# A nanobody against a KTSC domain, swap by swap

The target was a KTSC domain-containing protein from Actinomycetes.

Target sequence: MNMTQVVSDNVAAAGYDFTTHTLYITFKNGSTYEYYNVPVHLYEALLLPHPWRVVGRQIRTYLYHRVA

Starting nanobody, numbered sequentially rather than by an antibody scheme: EVQLVESGGGLVQPGGSLRLSCAASGYTVSDRPNGWYRQAPGKGREFVAAIPVDGSTNYADSVKGRFTISRDNSKNTVYLQMNSLRAEDTAVYYCAANSVSDEFKEYWGQGTQVTVSS

Co-folded model of the target and the binder:
Amino acid sequence: MNMTQVVSDNVAAAGYDFTTHTLYITFKNGSTYEYYNVPVHLYEALLLPHPWRVVGRQIRTYLYHRVA
Amino acid sequence: EVQLVESGGGLVQPGGSLRLSCAASGYTVSDRPNGWYRQAPGKGREFVAAIPVDGSTNYADSVKGRFTISRDNSKNTVYLQMNSLRAEDTAVYYCAANSVSDEFKEYWGQGTQVTVSS
Repeated sequence: MNMTQVVSDNVAAAGYDFTTHTLYITFKNGSTYEYYNVPVHLYEALLLPHPWRVVGRQIRTYLYHRVA
Repeated sequence: EVQLVESGGGLVQPGGSLRLSCAASGYTVSDRPNGWYRQAPGKGREFVAAIPVDGSTNYADSVKGRFTISRDNSKNTVYLQMNSLRAEDTAVYYCAANSVSDEFKEYWGQGTQVTVSS
């Protein structure tokens, strides 16, 4: 999975599988979560500066699981 | 307190069907994302199906077209309808739910065994 660094107080990096629509987020504390069936525009919003306050609540309405 | 209780597992022949149920308490099933995972002997737990708050269901490629996740708010229950079962579907199936808060809580049931045997 290709991960892109993010300018954020909370998120370190994000990645997206365009085939499965699976969002991957690595947080500053080192944890990584995968989120299932996330619309691509939410991934795109994470790539903008300081994104978690804007879209984090919406992203958490998708099933997620800690993978690291 | 969130609790999830799976039922409906059992022994079934290849090509058969089972419906798994996940009775939830401590939250309303439509207010949180819910899903199913499975774990076969000697393997890691893998994603099977998700139903997010908005209801836009999603499936692992290995089960697309054969499995259907749904929820029933009146019974506060999440379902997994499994059709055209194969030997490789043999696993313990776990129901899961997440918090929508920034606490990142994952809740799991105890699991129900599904065995597909020719």

The structures and binding effects described here, however plausible, were computed and not measured.

## CDR3 and the target's aromatic patch

Trial 1 made three swaps in the binder: P33L in CDR1, and V100E and F104Y in CDR3. P33 had rested against target T61, Y62 and L63, the V100 backbone had hydrogen-bonded to target R60, and F104 had sat among target F27, Y33, W52 and R60.

Predicted affinity fell, so the starting design remained the incumbent, the best so far. Y104 hydrogen-bonded to target Y35 and reached Y64 while leaving W52, but binder Y37 and A50 both came away from target L63. That loosening may have outweighed the new bond.

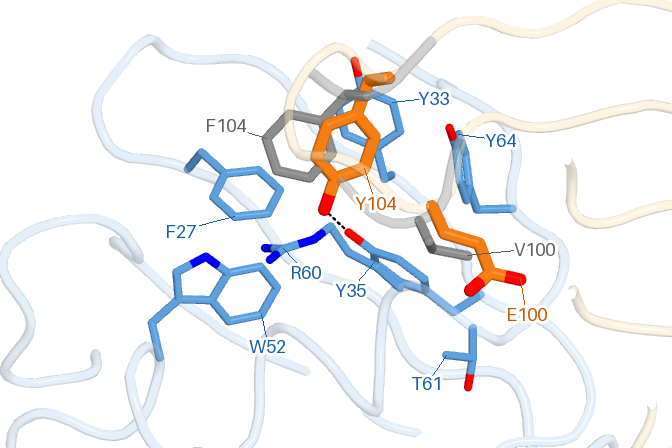
F104Y and V100E are shown with old side chains in gray, new ones in orange, and target residues including Y35, W52 and R60 in blue. Here and below, any dashes link polar atoms that lie close in one sampled model; some don't hold up in repeat predictions, and the text doesn't count them.

Trial 2 paired N58T in CDR2 with N98S in CDR3. N58 had touched target N37, while N98 had lain against target Y64 and hydrogen-bonded to its backbone.

Predicted binding was about the same, and the incumbent stayed. Both new residues kept their neighbors, although S98 gave up the hydrogen bond. Binder Y37 gained one to target Y36, so the changes may have balanced out.

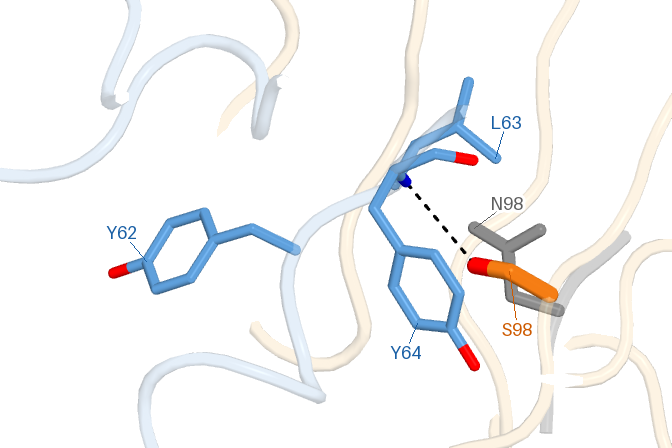
N98S is shown beside target Y62, L63 and Y64.

## The loops along target residues 60 to 66

Trial 3 combined P52R in CDR2 with D102V and K105Y in CDR3. P52 had leaned on target Y62, D102 had grazed target R60, and the K105 backbone had hydrogen-bonded to target Y64.

Predicted binding was far weaker. The nanobody could not be placed reliably on the target, which left no contacts to explain the loss.

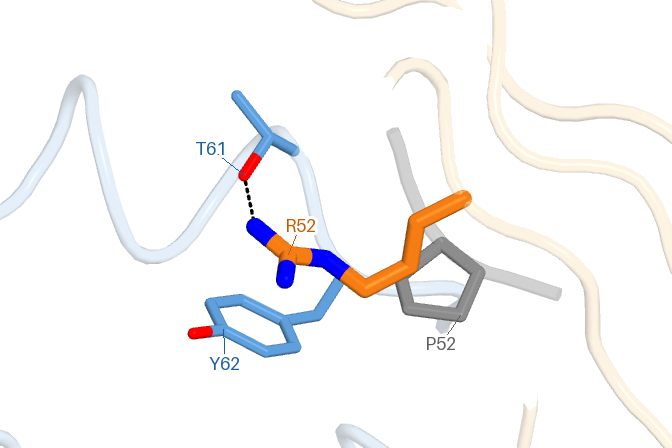
P52R is shown with target T61 and Y62.

Trial 4 put two tyrosines into CDR3, V100Y and E106Y. V100 had held target R60 through its backbone. E106 had lain against target H65, hydrogen-bonding to it and to the backbone of R66.

The variant scored far below the incumbent, with no dependable bound structure. A bulky ring may have been a poor substitute for the glutamate's hydrogen-bonding carboxylate, though either swap could have been responsible.

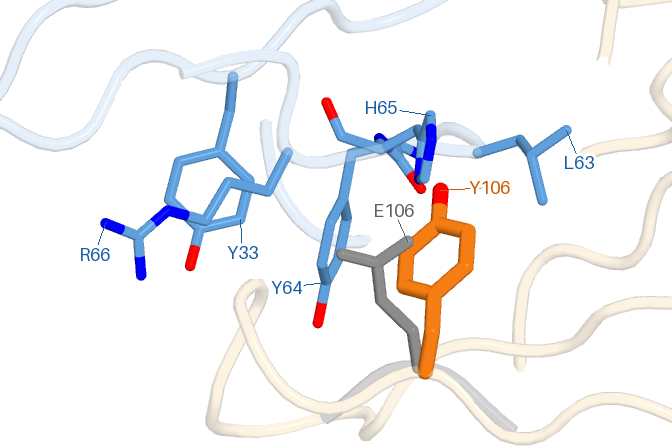
E106Y is laid onto the earlier design's pose, near target Y64, H65 and R66.

Trial 5 brought P33N and N34V to CDR1, and V100Q to CDR3. P33 had contacted target T61 through L63, N34 had brushed L63, and V100 had made its backbone bond to target R60.

Predicted affinity fell sharply, and no convincing complex emerged. Proline restrains a loop and offers a compact nonpolar surface, so asparagine may have cost both, but the other swaps clouded that reading.

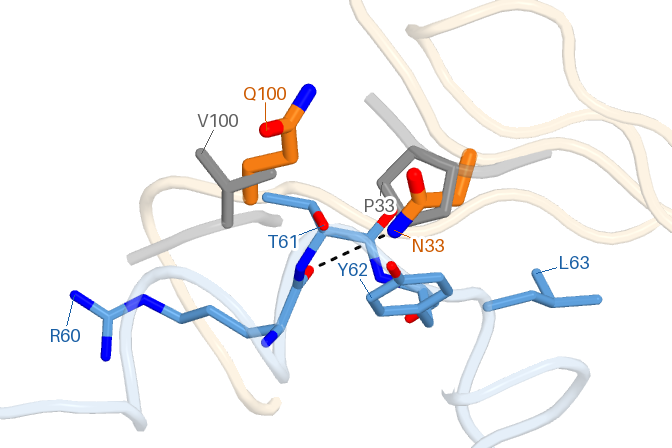
P33N and V100Q are shown with target R60, T61, Y62 and L63.

## The aromatic patch and the CDR2 edge

Trial 6 joined N98S to F104M in CDR3. N98 had touched target Y64 and bonded to its backbone, and F104 had nestled against target F27, Y33, W52 and R60.

Predicted affinity rose, and both swaps entered the incumbent. S98 stayed against target Y64 without the bond. M104 kept target F27, Y33 and R60, traded W52 for Y35 and Y64, and binder V100 settled against target R60 and T61. A flexible, nonpolar methionine may have fitted well among those rings, although neither swap was tested alone.

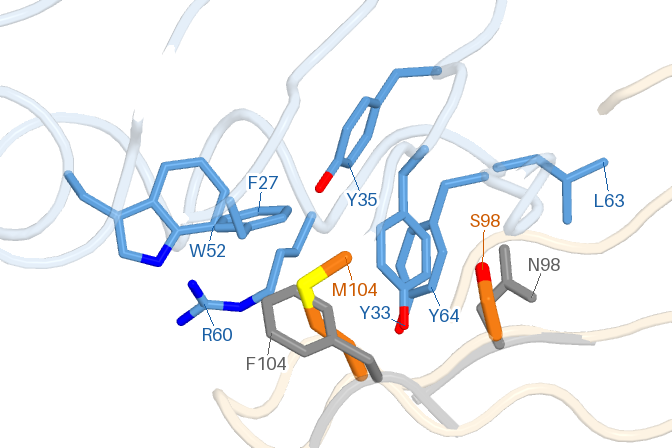
F104M and N98S are shown among target F27, Y33, Y35, W52, R60 and Y64.

Trial 7 made P52A and N58T in CDR2, with S101D in CDR3. P52 had touched target Y62, N58 had touched target N37, and the S101 backbone had bonded to target R60.

This design scored above the incumbent, and all three swaps were carried forward. A52 and D101 preserved the old contacts, while T58 also reached target Y36, which gained a hydrogen bond from binder Y37. The backbone bond to target N37 passed from binder S56 to T57, and binder D102 lost a salt bridge to target R60. CDR2 may have seated itself better, but no single swap could claim the gain.

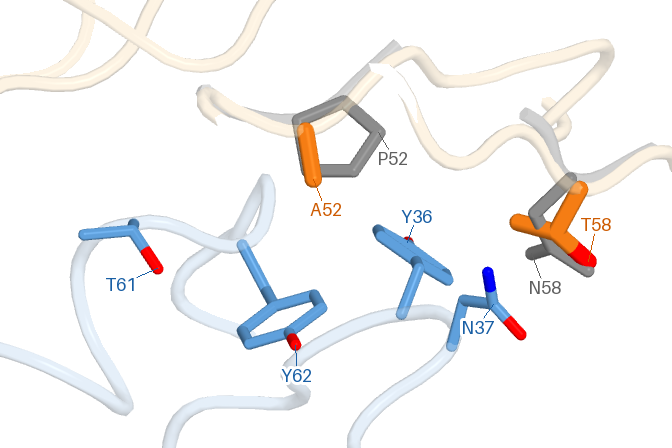
N58T and P52A are shown with target Y36, N37, T61 and Y62.

Trial 8 tried G35S in CDR1, with A96L and D101P in CDR3. G35 and A96 had only skimmed target L63, and the D101 backbone had bonded to target R60.

Computed binding went down steeply, and the binder's position was uncertain. Larger side chains at the bases of the loops may have crowded the nanobody's own structure, though there were no contacts to confirm it.

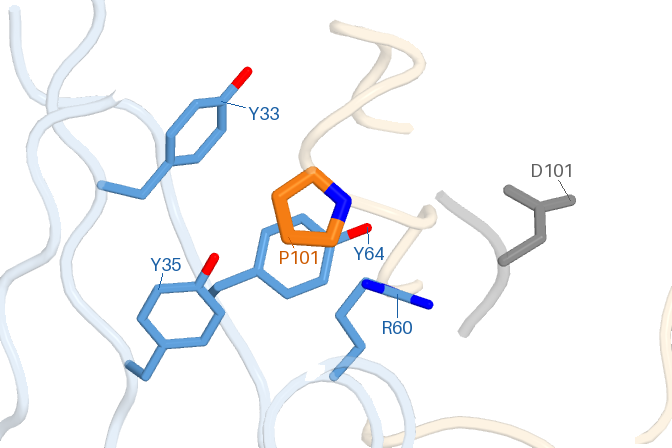
D101P is laid onto the earlier design's pose, with target Y33, Y35, R60 and Y64.

Trial 9 changed CDR2 with V53L and T58Y. V53 had rested on target T61, sharing a backbone-to-backbone hydrogen bond, and T58 had lain against target Y36 and N37.

Predicted affinity was lower. Those contacts survived, and Y58 even bonded to the backbone of target T20. However, binder T57 lost its bond to target N37, and binder V100 left target T61. Making room for the larger ring may have disturbed the fit nearby.

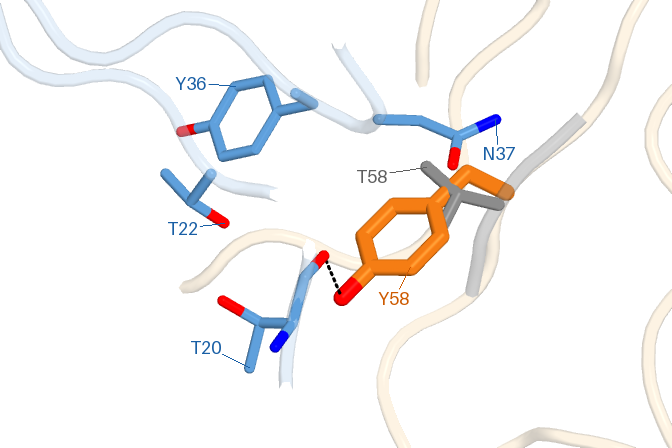
T58Y is shown with target T20, T22, Y36 and N37.

## Around target R60 and Y62

Trial 10 made S98I and V100Q in CDR3. S98 had touched target Y64. V100 had lain against target R57, R60 and T61, with its backbone bonded to R60.

Predicted binding was weaker. I98 still met target Y64, but Q100 offered only a hydrogen bond to the backbone of target R60. Binder D101 lost its bond to R60, and M104 withdrew from target Y35 and R60. A regained salt bridge from binder D102 to R60 apparently could not replace that close fit against the helix.

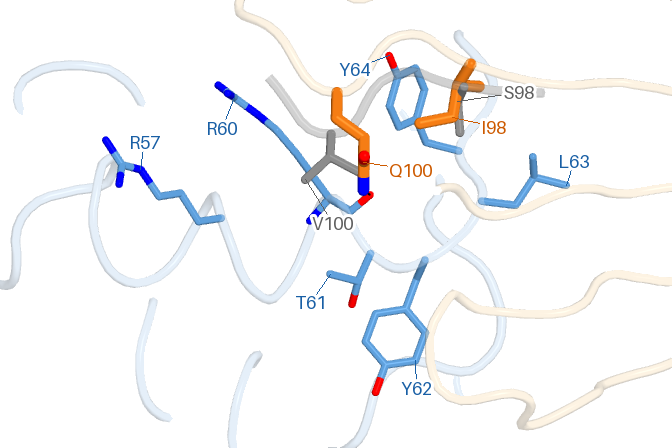
V100Q and S98I are shown with target R57, R60, T61 and Y64.

Trial 11 introduced two prolines, A52P in CDR2 and D101P in CDR3. A52 had contacted target Y62, and the D101 backbone had bonded to target R60.

The pair scored below the incumbent. Both contacts persisted, but the bond to target N37 slipped back from binder T57 to S56, T58 left target Y36, and V100 no longer pressed against target R60. This partial reversal of trial 7 suggested that position 52 influenced how CDR2 sat, though P101 may also have contributed.

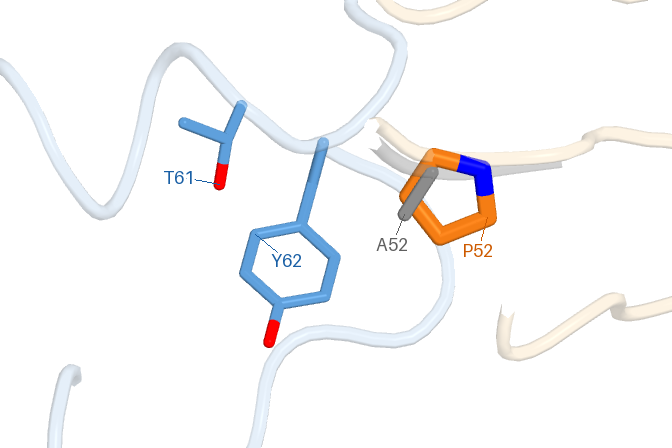
A52P is shown beside target T61 and Y62.

## CDR1 and target residues 61 to 63

Trial 12 added two acids, P33D in CDR1 and V100E in CDR3. P33 had covered target T61, Y62 and L63, and V100 had lain along target R57, R60 and T61.

Predicted affinity was far lower, and no trustworthy binding arrangement was found. Despite the target's nearby arginines, putting charges where nonpolar side chains had been tucked in may have carried a heavy cost in shedding water.

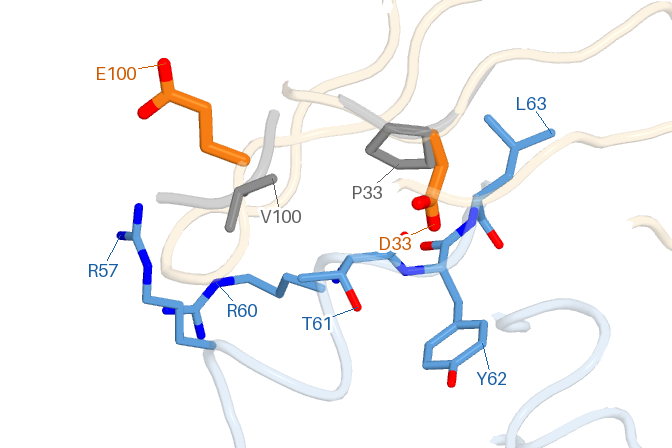
P33D and V100E are laid onto the earlier design's pose, with target R57, R60, T61, Y62 and L63.

Trial 13 combined P33L in CDR1 with T57G in CDR2. P33 had sat against target T61 through L63, and the T57 backbone had bonded to target N37.

Computed binding went far down, without a reliable model of the complex. Leucine had kept the proline's contacts in trial 1, so size alone seemed an incomplete explanation. Making both loops more flexible at once may have mattered.

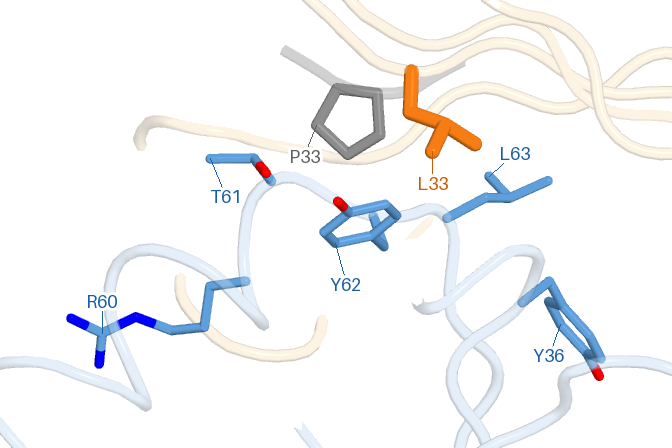
P33L is shown with target Y36, R60, T61, Y62 and L63.

Trial 14 made one swap in each CDR: P33V, A50P and D102Y. P33 had met target T61 through L63, A50 had also met L63, and D102 had been in faint contact with target R60.

The design scored far below the incumbent, and its placement was unresolved. Removing one proline and adding another may have distorted the binder opposite target L63. Every variant lacking P33 had fared worse, though always with other swaps present.

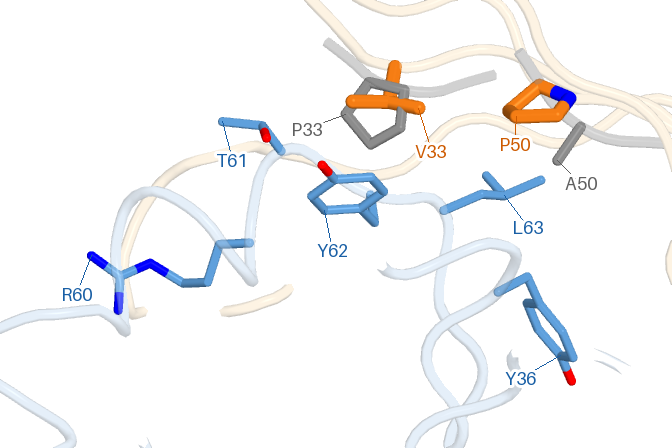
P33V and A50P are shown near target Y36, T61, Y62 and L63.

## The flanks at target H65 and Y36

Trial 15 made V53I in CDR2 and E106D in CDR3. V53 had touched target T61 and paired with its backbone. E106 had stretched along target Y64 and H65, hydrogen-bonding to H65 and the R66 backbone.

Predicted binding was much weaker. I53 kept the valine's contacts, whereas D106 retained only the bond to target H65. Aspartate has the same charge but is one carbon shorter, so lost reach was a plausible cause. Contacts also shifted elsewhere, including a lost bond from binder Y37 to target Y36, and V53I could not be excluded.

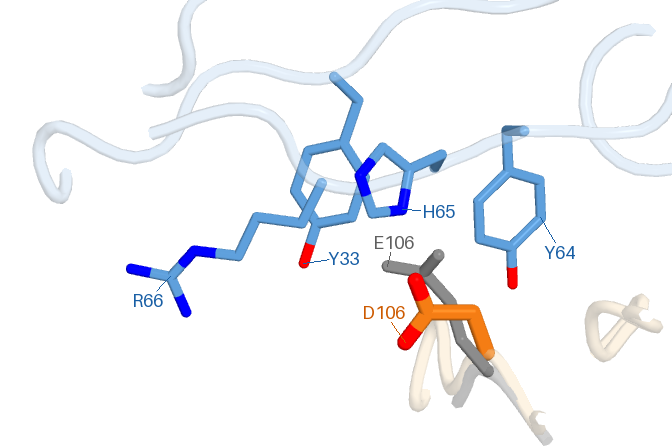
E106D is shown with target Y33, Y64, H65 and R66.

Trial 16 placed two valines in CDR2, A50V and D54V. A50 had rested on target L63, and D54 had just grazed target Y62.

Predicted affinity fell a long way. V50 added a contact with target Y36, and V54 stayed at the margin. Binder T58 lost Y36, and hydrogen bonding to target N37 moved from binder T57 to S56. Extra bulk may have displaced CDR2, but these modest changes did not explain so large a drop.

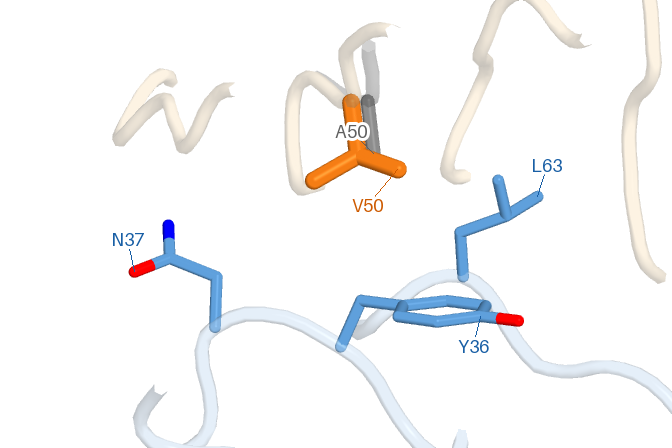
A50V is shown with target Y36, N37 and L63.

## The whole interface

The best design overall came from trial 7. It carried P52A, N58T, N98S, S101D and F104M, and its predicted affinity was higher than that of the starting nanobody.

Final sequence: EVQLVESGGGLVQPGGSLRLSCAASGYTVSDRPNGWYRQAPGKGREFVAAIAVDGSTTYADSVKGRFTISRDNSKNTVYLQMNSLRAEDTAVYYCAASSVDDEMKEYWGQGTQVTVSS

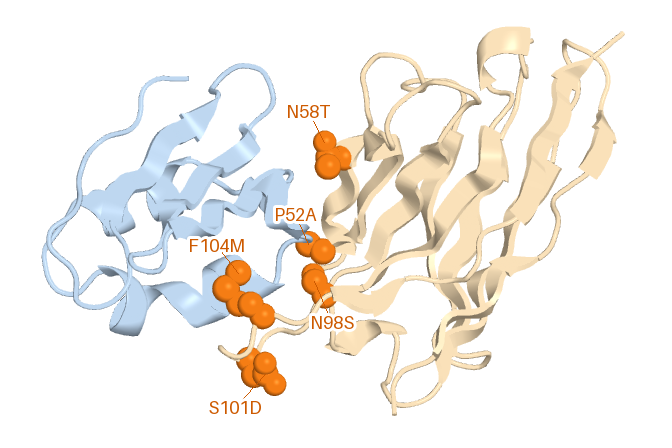
The final complex is shown with the target in pale blue, the binder in pale orange, and side chains that differ from the start as orange spheres.

The predictions favored a binder that followed target residues R60 through R66 closely, with backbone hydrogen bonds from binder positions 53, 99, 100, 101 and 105. Among the binder's side chains, they favored proline at 33 against target T61 through L63, a compact nonpolar valine at 100 against the helix, and flexible methionine at 104 in the aromatic patch, accompanied by serine at 98 and aspartate at 101. At 106 they favored glutamate, long enough to reach both target H65 and the R66 backbone.

In CDR2 they favored small residues: alanines at 50 and 52 facing target L63 and Y62, and threonine at 58, which joined the binder's framework Y37 and F47 against target Y36.

Because swaps always came in groups, the warnings were tentative. The predictions argued against replacing binder P33, putting polar or bulky residues at 100, shortening or replacing E106, and enlarging the small CDR2 side chains. They did not reward an extra hydrogen bond or salt bridge when close packing was lost elsewhere.